The target is an SDR family oxidoreductase from a Chloroflexota bacterium. The site comprises its C-terminal strand and the neighboring loops and helices.

Target sequence: MPAPHDGHTDPALRVAWVLGAGRDPGRRLALALARAGYRTALHDFNPTGLDVTARAIREQGGETLVLTGDLVRKITLQGLFNQIEDAWGRLDVIVYAEEANPKADLLRLDEWDWHRALDINLTVPWLLAQQAGRVMLQGGAVFFVGGDSSLRDRAQDVGLPLLAGRGGLLASLPVWAEQLAPRGVRVNLLLPARPQRMPWRAMAQSARDLWPQDPPTTFEAILLRLLDEARTAAVVALEAA

Starting minibinder sequence: MSDTVLILVITNVDDAIAAEIRQNVERFQAERGDDGLVLSVERPDPNVLVIEFRSYDVAKAFLDFRDELQAR

Backbone model:
């Protein structure tokens, strides 16, 4: 019987790679993409919750692949792109829902925490955008998603490496979008208007507990809508009236 | 380097809330003397309002402005 990725796979089946998928918001976004018919590759820097997300997807009939490794290292990141290509032969969407927010004032922040957090908040986004441009040959979309940050954050509530990474990302998006446009690859930032307070650990007891009871009305709905739009180089924020 | 546009999606909107927000947008721009801060206000369906701001910082300023108006 032919493998799903041997060149005879159903062309309607899209592939999404969700990073930060072991916890919310990445977990909820992965579930939404799977429910919409995407095959999903899952990653998290802390892989502890990935098995629960993968099980929830498989119990609803979705196809999923669990990937591990430190994406700060370019070779590791490239290897994971290759594993997705080996499994399914395409990649259509990347959702990067990772942020690092070590909170210490300027005089106390450790250099290792600074470098690590900048790598997670800015270097990996750059590596993902770069590799997306190289491998998404029929176009695609990259979404950077704020998990620990929001539009309404006050400067004192956001740690210095997250502030610096967010600033770098905001300044870079128009340039990345312009350079990715010839490849048909869009890039956008999605974030809440207010901080998210969903406790992902309370939802990790059962795969059934992770599956949404209602259709997505917030981030999930916005992401799914943006998949069908030509929009690039934008920040999209969600607010309830 | 161009500014990054911010799209604010507001949910749980009805006709009264939509009218209030449109008025907030007009007042926000008038007080700042710049009618180019908000690029569009669209209502793609009855319970959603979508506002496109010229930049991330403008959107933050608008939300602060609206929060101040709602504080009594």
């Amino acid at each position: 019987m032919p493998a799903p990725h041997d060149g005879h796979t159903d062309p309607a089946l899209r592939v999404a790679w969700v990073l930060g998928a072991g916890r919310d918001p990445g977990r909820r976004l992965a579930l939404a993409l799977a429910r919409a018919g995407y095959r999903t590759a899952l990653h998290d820097f802390n892989p502890t919750g990935l098995d629960v997300t993968a099980r929830a997807i498989r119990e609803q009939g979705g196809e999923t692949l669990v990937l591990t490794g430190d994406l700060v290292r370019k070779i590791t990141l490239q290897g994971l792109f290759n594993q997705i290509e080996d499994a399914w032969g395409r990649l259509d969407v990347i959702v990067y829902a990772e942020e690092a927010n070590p909170k210490a004032d300027l005089l106390r922040l450790d250099e290792w925490d600074w470098h690590r957090a900048l790598d997670i908040n800015l270097t990996v986004p750059w590596l993902l955008a770069q590799q997306a441009g190289r491998v998404m040959l029929q176009g695609g979309a990259v979404f950077f998603v704020g998990g620990d940050s929001s539009l309404r954050d006050r400067a004192q509530d956001v740690g210095l490496p997250l502030l610096a990474g967010r600033g770098g990302l905001l300044a870079s998006l128009p340039v990345w979008a312009e350079q990715l446009a010839p490849r048909g690859v869009r890039v956008n930032l999605l974030l809440p208007a207010r901080p998210q307070r969903m406790p992902w650990r309370a939802m990790a007891q059962s795969a059934r507990d992770l599956w949404p009871q209602d259709p997505p009305t917030t981030f999930e709905a916005i992401l799914l809508r943006l998949l069908d739009e030509a929009r690039t180089a934008a920040v999209v924020a969600l607010e309830a009236a | 380097m161009s500014d990054t546009v911010l799209i604010l999606v507001i949910t749980n909107v009805d006709d009264a809330i939509a009218a209030e927000i449109r008025q907030n947008v007009e007042r926000f721009q008038a007080e700042r003397g710049d009618d180019g801060l908000v690029l569009s206000v669209e209502r793609p369906d009855p319970n959603v309002l979508v506002i496109e701001f010229r930049s991330y910082d403008v959107a933050k300023a608008f939300l602060d402005f609206r929060d101040e108006l709602q504080a009594r």

All structures and effects described here come from computation rather than experiment. Each step modifies the parent, the best design so far. Positions up to 72 refer to the binder and higher numbers to the target. Initially, the binder's first strand pairs with target residues Val235 to Ala241, while its second helix rests against Leu151.

The first step changes Leu6 to Ser, and predicted binding is essentially unchanged. Leucine in this strand position lies against Leu151 and Val235, whereas serine only grazes Val235, so the large side chain appears dispensable. The parent is kept.

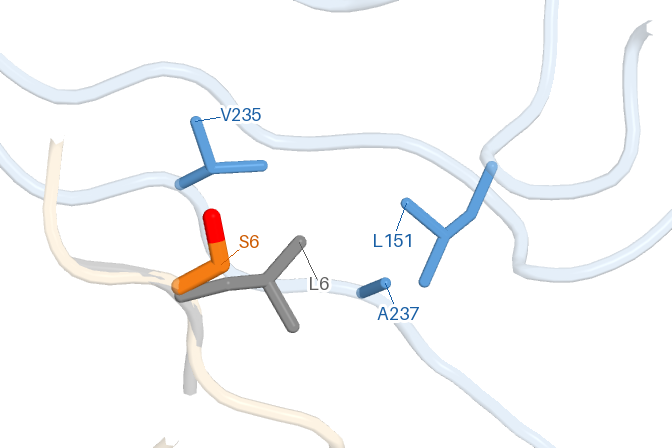
Leu6 (gray) to Ser (orange), with target residues Leu151, Val235 and Ala237 in blue. Each close-up shows one of several predicted models, with close polar atoms joined by dashes; the text goes by what most predictions agree on, which may be fewer bonds.

Combining Val13 to Thr, Pro44 to Ser and Glu52 to Arg has a neutral predicted effect and is not retained. Loop residue Ser44 gains a hydrogen bond to Arg225, and Asp45 a salt bridge to it, but Arg52 places positive charge near Arg231. These changes may cancel.

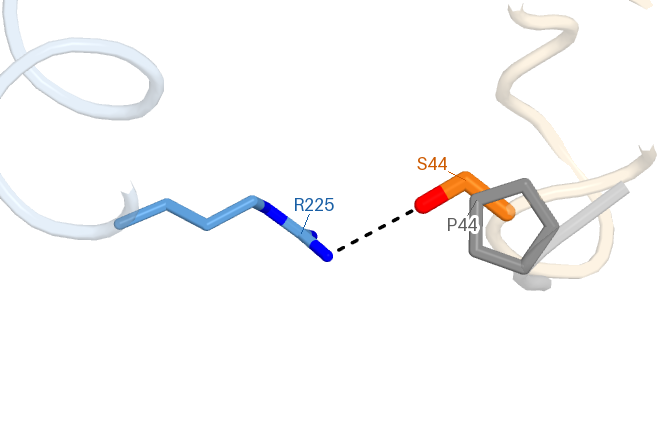
Pro44 to Ser beside target Arg225.

Changing Leu8 to Asp, Val9 to Leu and Tyr56 to Asn is predicted to impair binding severely. No reliable binding arrangement emerges. In the parent, Leu8 covers Ala237, Val9 meets Ile222 and Leu238, and Tyr56 contacts Leu151, Leu170 and Val235. Aspartate and asparagine probably suit these nonpolar surfaces poorly.

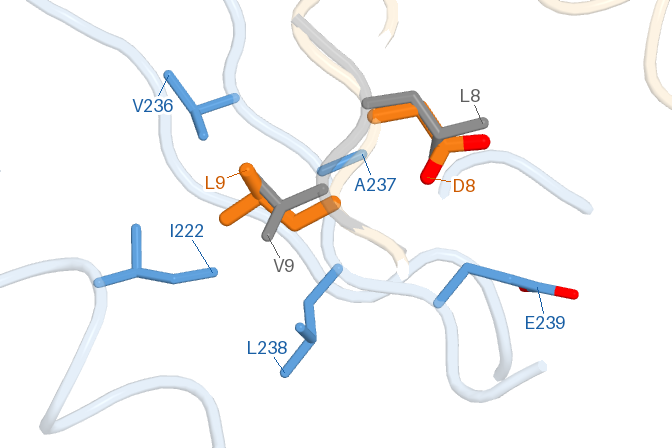
Val9 to Leu and Leu8 to Asp, overlaid on the parent's pose, with target Ile222 and Val236 to Glu239.

Substituting Leu6 to Val is predicted to improve binding, and this variant becomes the parent. Valine touches Leu151 and Val235 just as leucine does, so the contacts do not explain the gain. Its preference for strand conformations may contribute.

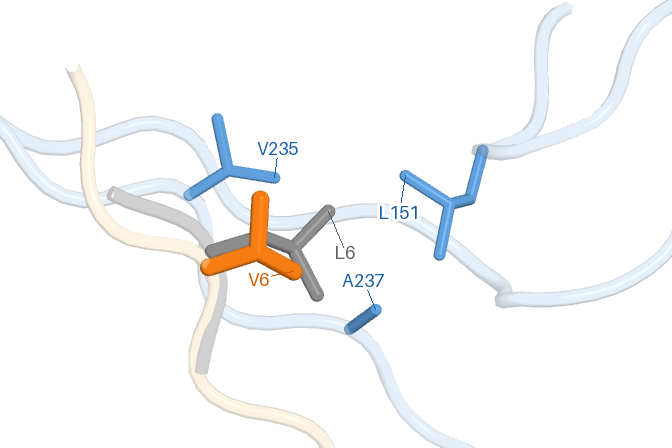
Leu6 to Val near target Leu151, Val235 and Ala237.

For Thr4 to Met, the predicted effect is positive, and the substitution is carried forward. This loop residue trades a hydrogen bond to the Leu170 backbone and contact with Ala234 for packing against Pro174 and Val235. Val6 loosens its contact with Val235, but Val5 gains a backbone hydrogen bond to Ala233. A longer nonpolar side chain seems to fit this hydrophobic patch better.

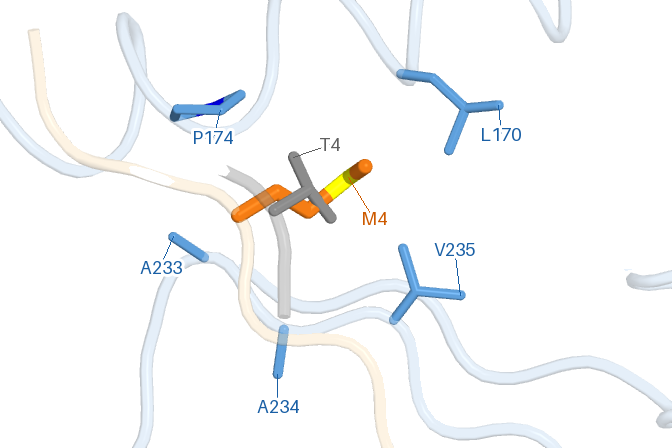
Thr4 to Met among target Leu170, Pro174, Ala234 and Val235.

Together, Ser2 to Met, Asn12 to Gln and Arg66 to Phe are predicted to destabilize the complex. The binder shifts, placing Met2 against Ala177 and Glu178, and Phe66 against Pro199 and Trp200. The new packing apparently fails to repay the loss of Arg66's salt bridge to Glu239 and Leu63's contacts with Ala193 and Arg194.

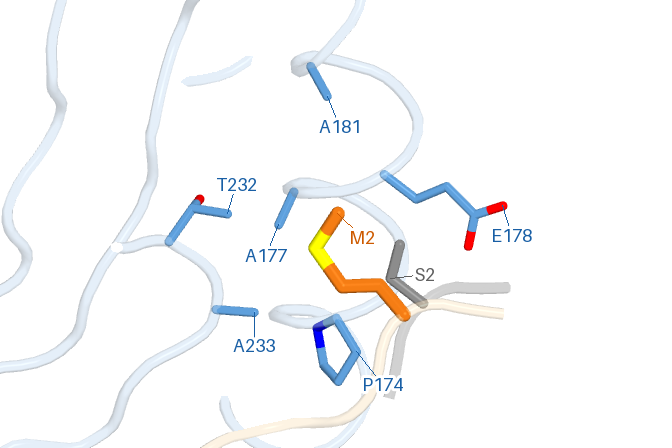
Ser2 to Met near target Ala177, Glu178, Thr232 and Ala233.

The next step takes Met4 to Ala, Leu8 to His and Leu63 to Phe, with a strongly negative predicted effect. Ala4 scarcely reaches Pro174 and Val235, Val5 loses its bond to Ala233, and Phe63 lacks leucine's contacts with Ala193 and Arg194. His8 adds a hydrogen bond to Glu239, but the losses presumably outweigh it.

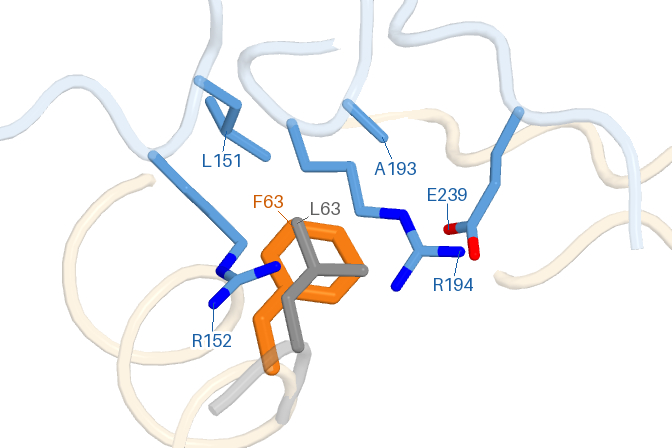
Leu63 to Phe with target Leu151, Arg152, Ala193 and Arg194.

Alone, Arg66 to Phe is predicted to impair binding greatly. The second helix loses its salt bridge to Glu239, and phenylalanine finds no lasting partner. The bridge thus seems worth more than relief from the nearby positive charge of Arg194. The smaller penalty in the earlier combination suggests that Met2, Gln12 or both partly compensate there.

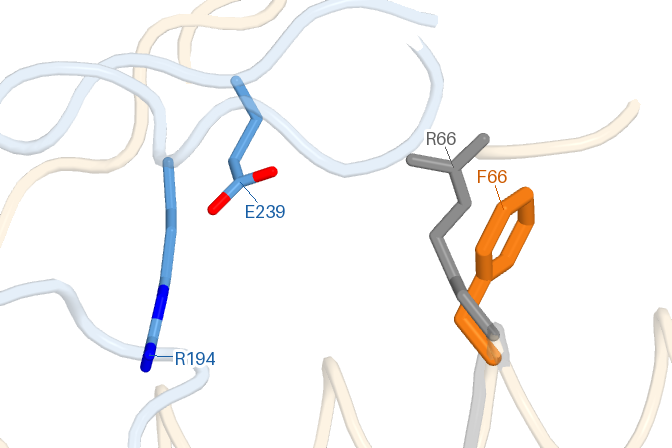
Arg66 to Phe beside target Arg194 and Glu239.

Changing Met4 to Tyr, Ile17 to Tyr and Leu63 to Gly is predicted to stabilize the complex, and all three pass into the new parent. Tyr4 keeps Pro174 and Val235 and also reaches Leu170, while Tyr17, in the first helix, preserves contact with Ala241. Gly63 gives up leucine's packing but makes a backbone hydrogen bond to Arg152, and Leu8 and Ile10 settle against Glu239. Broader coverage by the Tyr4 ring is a plausible benefit, although no single substitution can be credited.

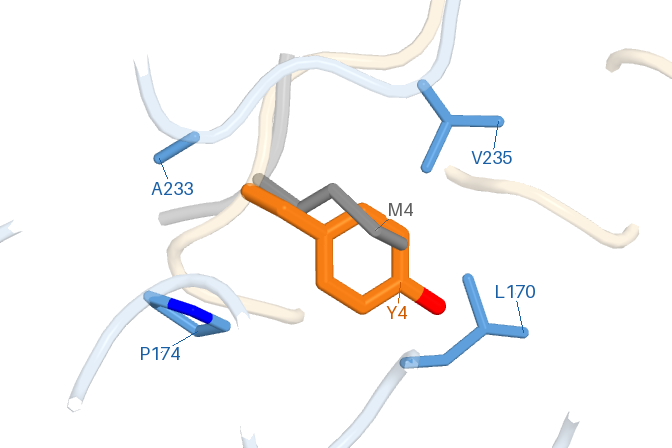
Met4 to Tyr among target Leu170, Pro174 and Val235.

With Leu8 to Ser, Asp45 to Gly and Ala59 to Glu, the predicted effect is strongly negative. The binder cannot be placed with confidence, so any explanation rests on the parent. Serine would reduce packing against Ala237 and Glu239, glycine would remove the salt bridge to Arg225, and glutamate would bring charge against Leu151.

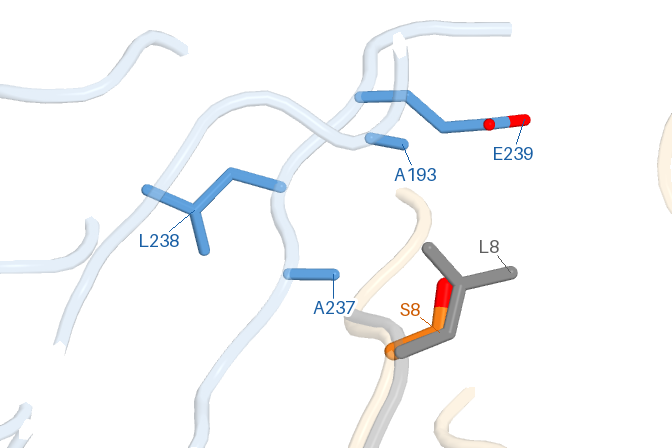
Leu8 to Ser, overlaid on the parent's pose, near target Ala237 and Glu239.

A step combining Thr11 to Asn, Asp45 to Glu and Tyr56 to Asp is predicted to destabilize the complex markedly. Asn11 retains the strand pairing, though not threonine's packing, and Glu45 still pairs with Arg225. Asp56, however, loses tyrosine's hydrophobic contacts and its hydrogen bond to Arg166. The binder shifts and its second helix loses contacts with Leu151 and Arg152, making the missing ring the likeliest cause.

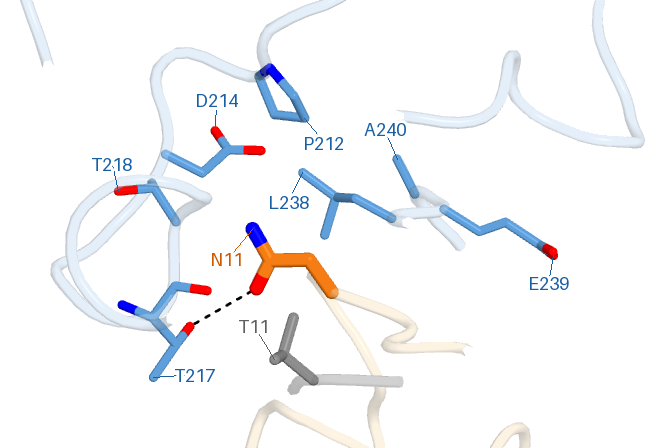
Thr11 to Asn near target Thr217, Glu239 and Ala240.

Substituting Val6 to Phe, Tyr17 to Ile and Tyr56 to Arg is predicted to impair binding severely. Phe6 rests on Val235 and Ile17 still meets Ala241, but Arg56 only brushes Leu151 and Leu170, and Gly63 loses its bond to Arg152. A charge of either sign seems a poor replacement for Tyr56, although neither is tested alone.

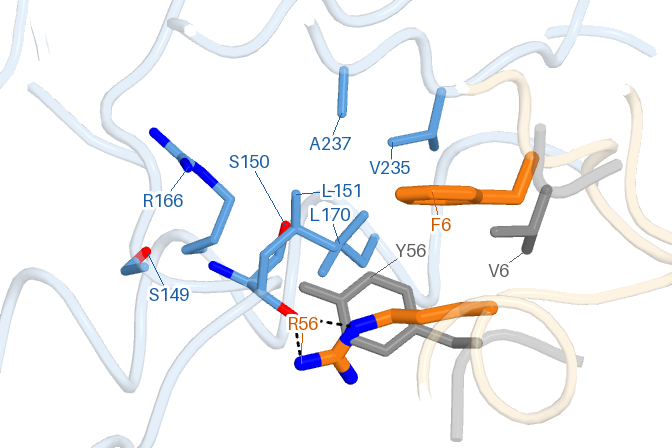
Tyr56 to Arg and Val6 to Phe with target Leu151, Arg166, Leu170 and Val235.

The single substitution Tyr4 to Glu has a negative predicted effect. Glutamate holds on to Val235 but loses Leu170 and Pro174, supporting the inference that this patch prefers a large, uncharged side chain.

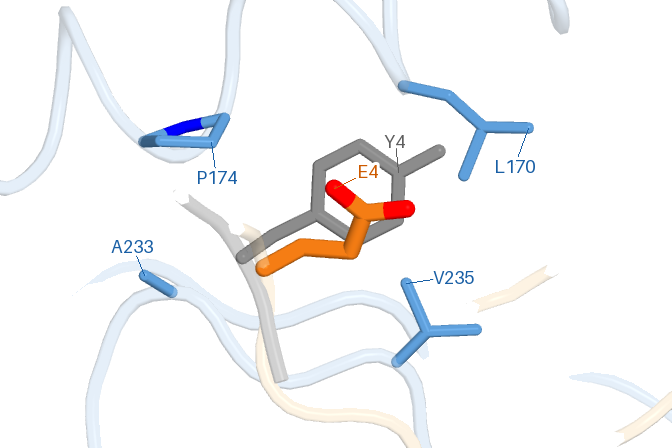
Tyr4 to Glu among target Leu170, Pro174 and Val235.

Taking Val5 to Pro is predicted to destabilize the complex greatly. Contact with Ala234 and backbone bonding to Val235 survive, but the bond to Ala233 disappears, as does the Asp45 salt bridge. Proline has no amide hydrogen to donate, so it probably frays this end of the paired strands.

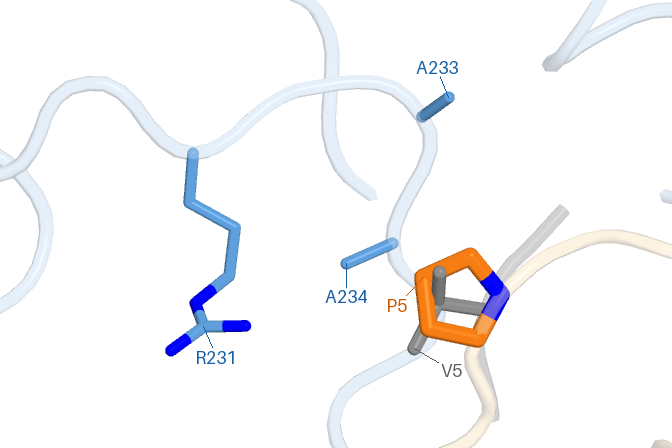
Val5 to Pro beside target Arg231, Ala233 and Ala234.

Changing Thr11 to Gln leaves predicted binding about the same, and the parent stays. Glutamine loses threonine's contacts with Thr217 but still touches Ile222 and keeps the backbone bonds to Glu239 and Ala241. Here the backbone appears to matter more than the side chain.

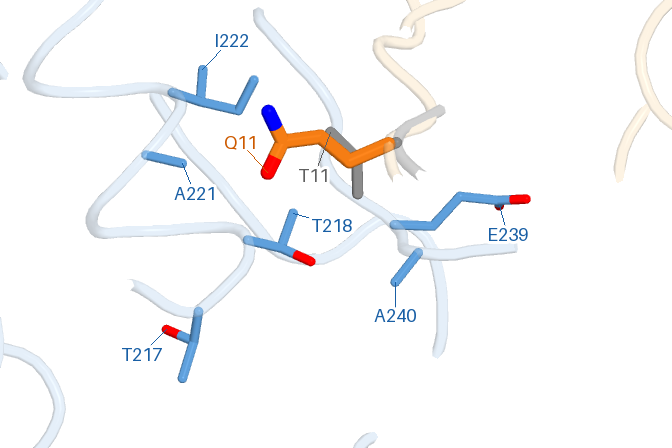
Thr11 to Gln near target Thr217, Ile222 and Glu239.

For Ile7 to Thr, Asn47 to Tyr and Asp64 to Thr, the predicted effect is strongly negative. Thr7 hydrogen-bonds to Arg231 instead of packing against it, and nearby Val5 loses its backbone pairing. Thr64 forfeits the salt bridge to Arg152, while Tyr47 makes no persistent contact. Both the strand and the helix may be loosened, despite a new salt bridge from Glu52 to Arg231.

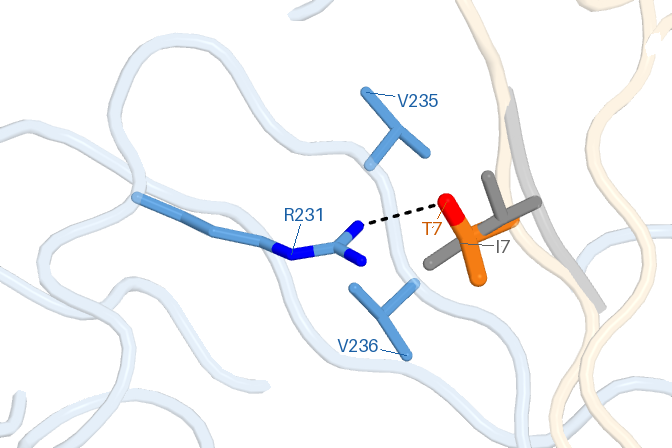
Ile7 to Thr with target Arg231, Val235 and Val236.

Introducing Tyr4 to His, Val6 to Pro and Asn12 to Pro is predicted to impair binding greatly. The bound arrangement is too uncertain to assign contacts. Pro6 could distort the pairing strand, His4 may cover the hydrophobic patch less well, and Pro12 could disturb the loop that touches Thr217.

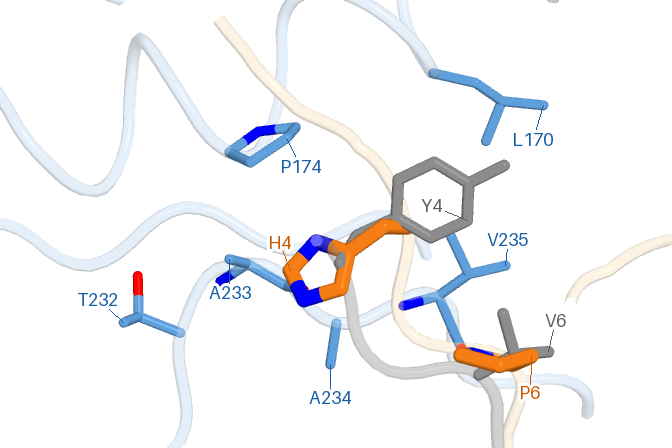
Tyr4 to His and Val6 to Pro, overlaid on the parent's pose, with target Leu170, Pro174 and Val235.

Jointly, Ala59 to Leu, Asp64 to Ser and Arg66 to Ile are predicted to destabilize the complex severely. Leu59 adds contact with Ala237, but Tyr56 leaves Leu151, perhaps through crowding. The salt bridges from Asp64 to Arg152 and from Arg66 to Glu239 both vanish, which probably accounts for much of the penalty.

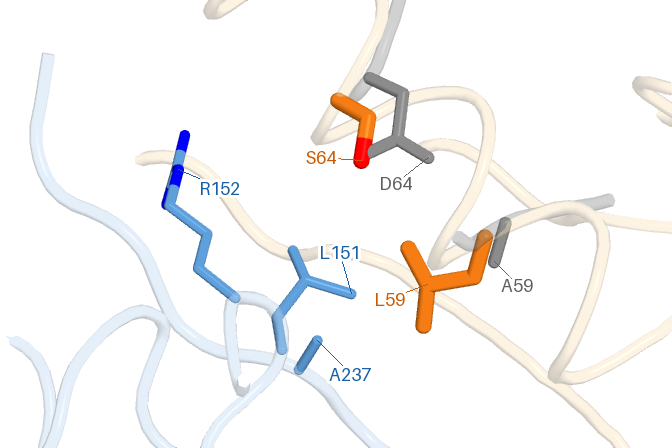
Ala59 to Leu and Asp64 to Ser near target Leu151, Arg152 and Ala237.

The best design carries Thr4 to Tyr, Leu6 to Val, Ile17 to Tyr and Leu63 to Gly. Its interface is modelled with confidence, and it is predicted to bind far better than the starting design.

Final sequence: MSDYVVILVITNVDDAYAAEIRQNVERFQAERGDDGLVLSVERPDPNVLVIEFRSYDVAKAFGDFRDELQAR

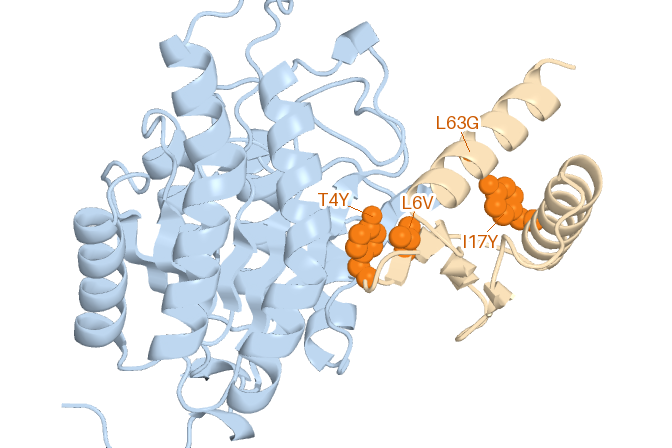
The final complex, with the target pale blue, the binder pale orange and the substituted side chains as orange spheres.

The predictions favor a binder that pairs with the target's C-terminal strand through the backbones of positions 5, 7, 9 and 11, with nonpolar side chains at 7, 8 and 9 and valine at 6. They favor a large hydrophobic or aromatic residue at 4, against Pro174 and Val235, and tyrosine at 56, against Leu151 and Leu170. Around this core they favor complementary charges, most clearly Arg66 opposite Glu239, and more tentatively Asp64 opposite Arg152 and Asp45 opposite Arg225. They disfavor proline in the pairing strand, glutamate at 4 and loss of the charge at 66. On the evidence of combined substitutions only, polar or charged replacements for Leu8 and Tyr56 are also best avoided.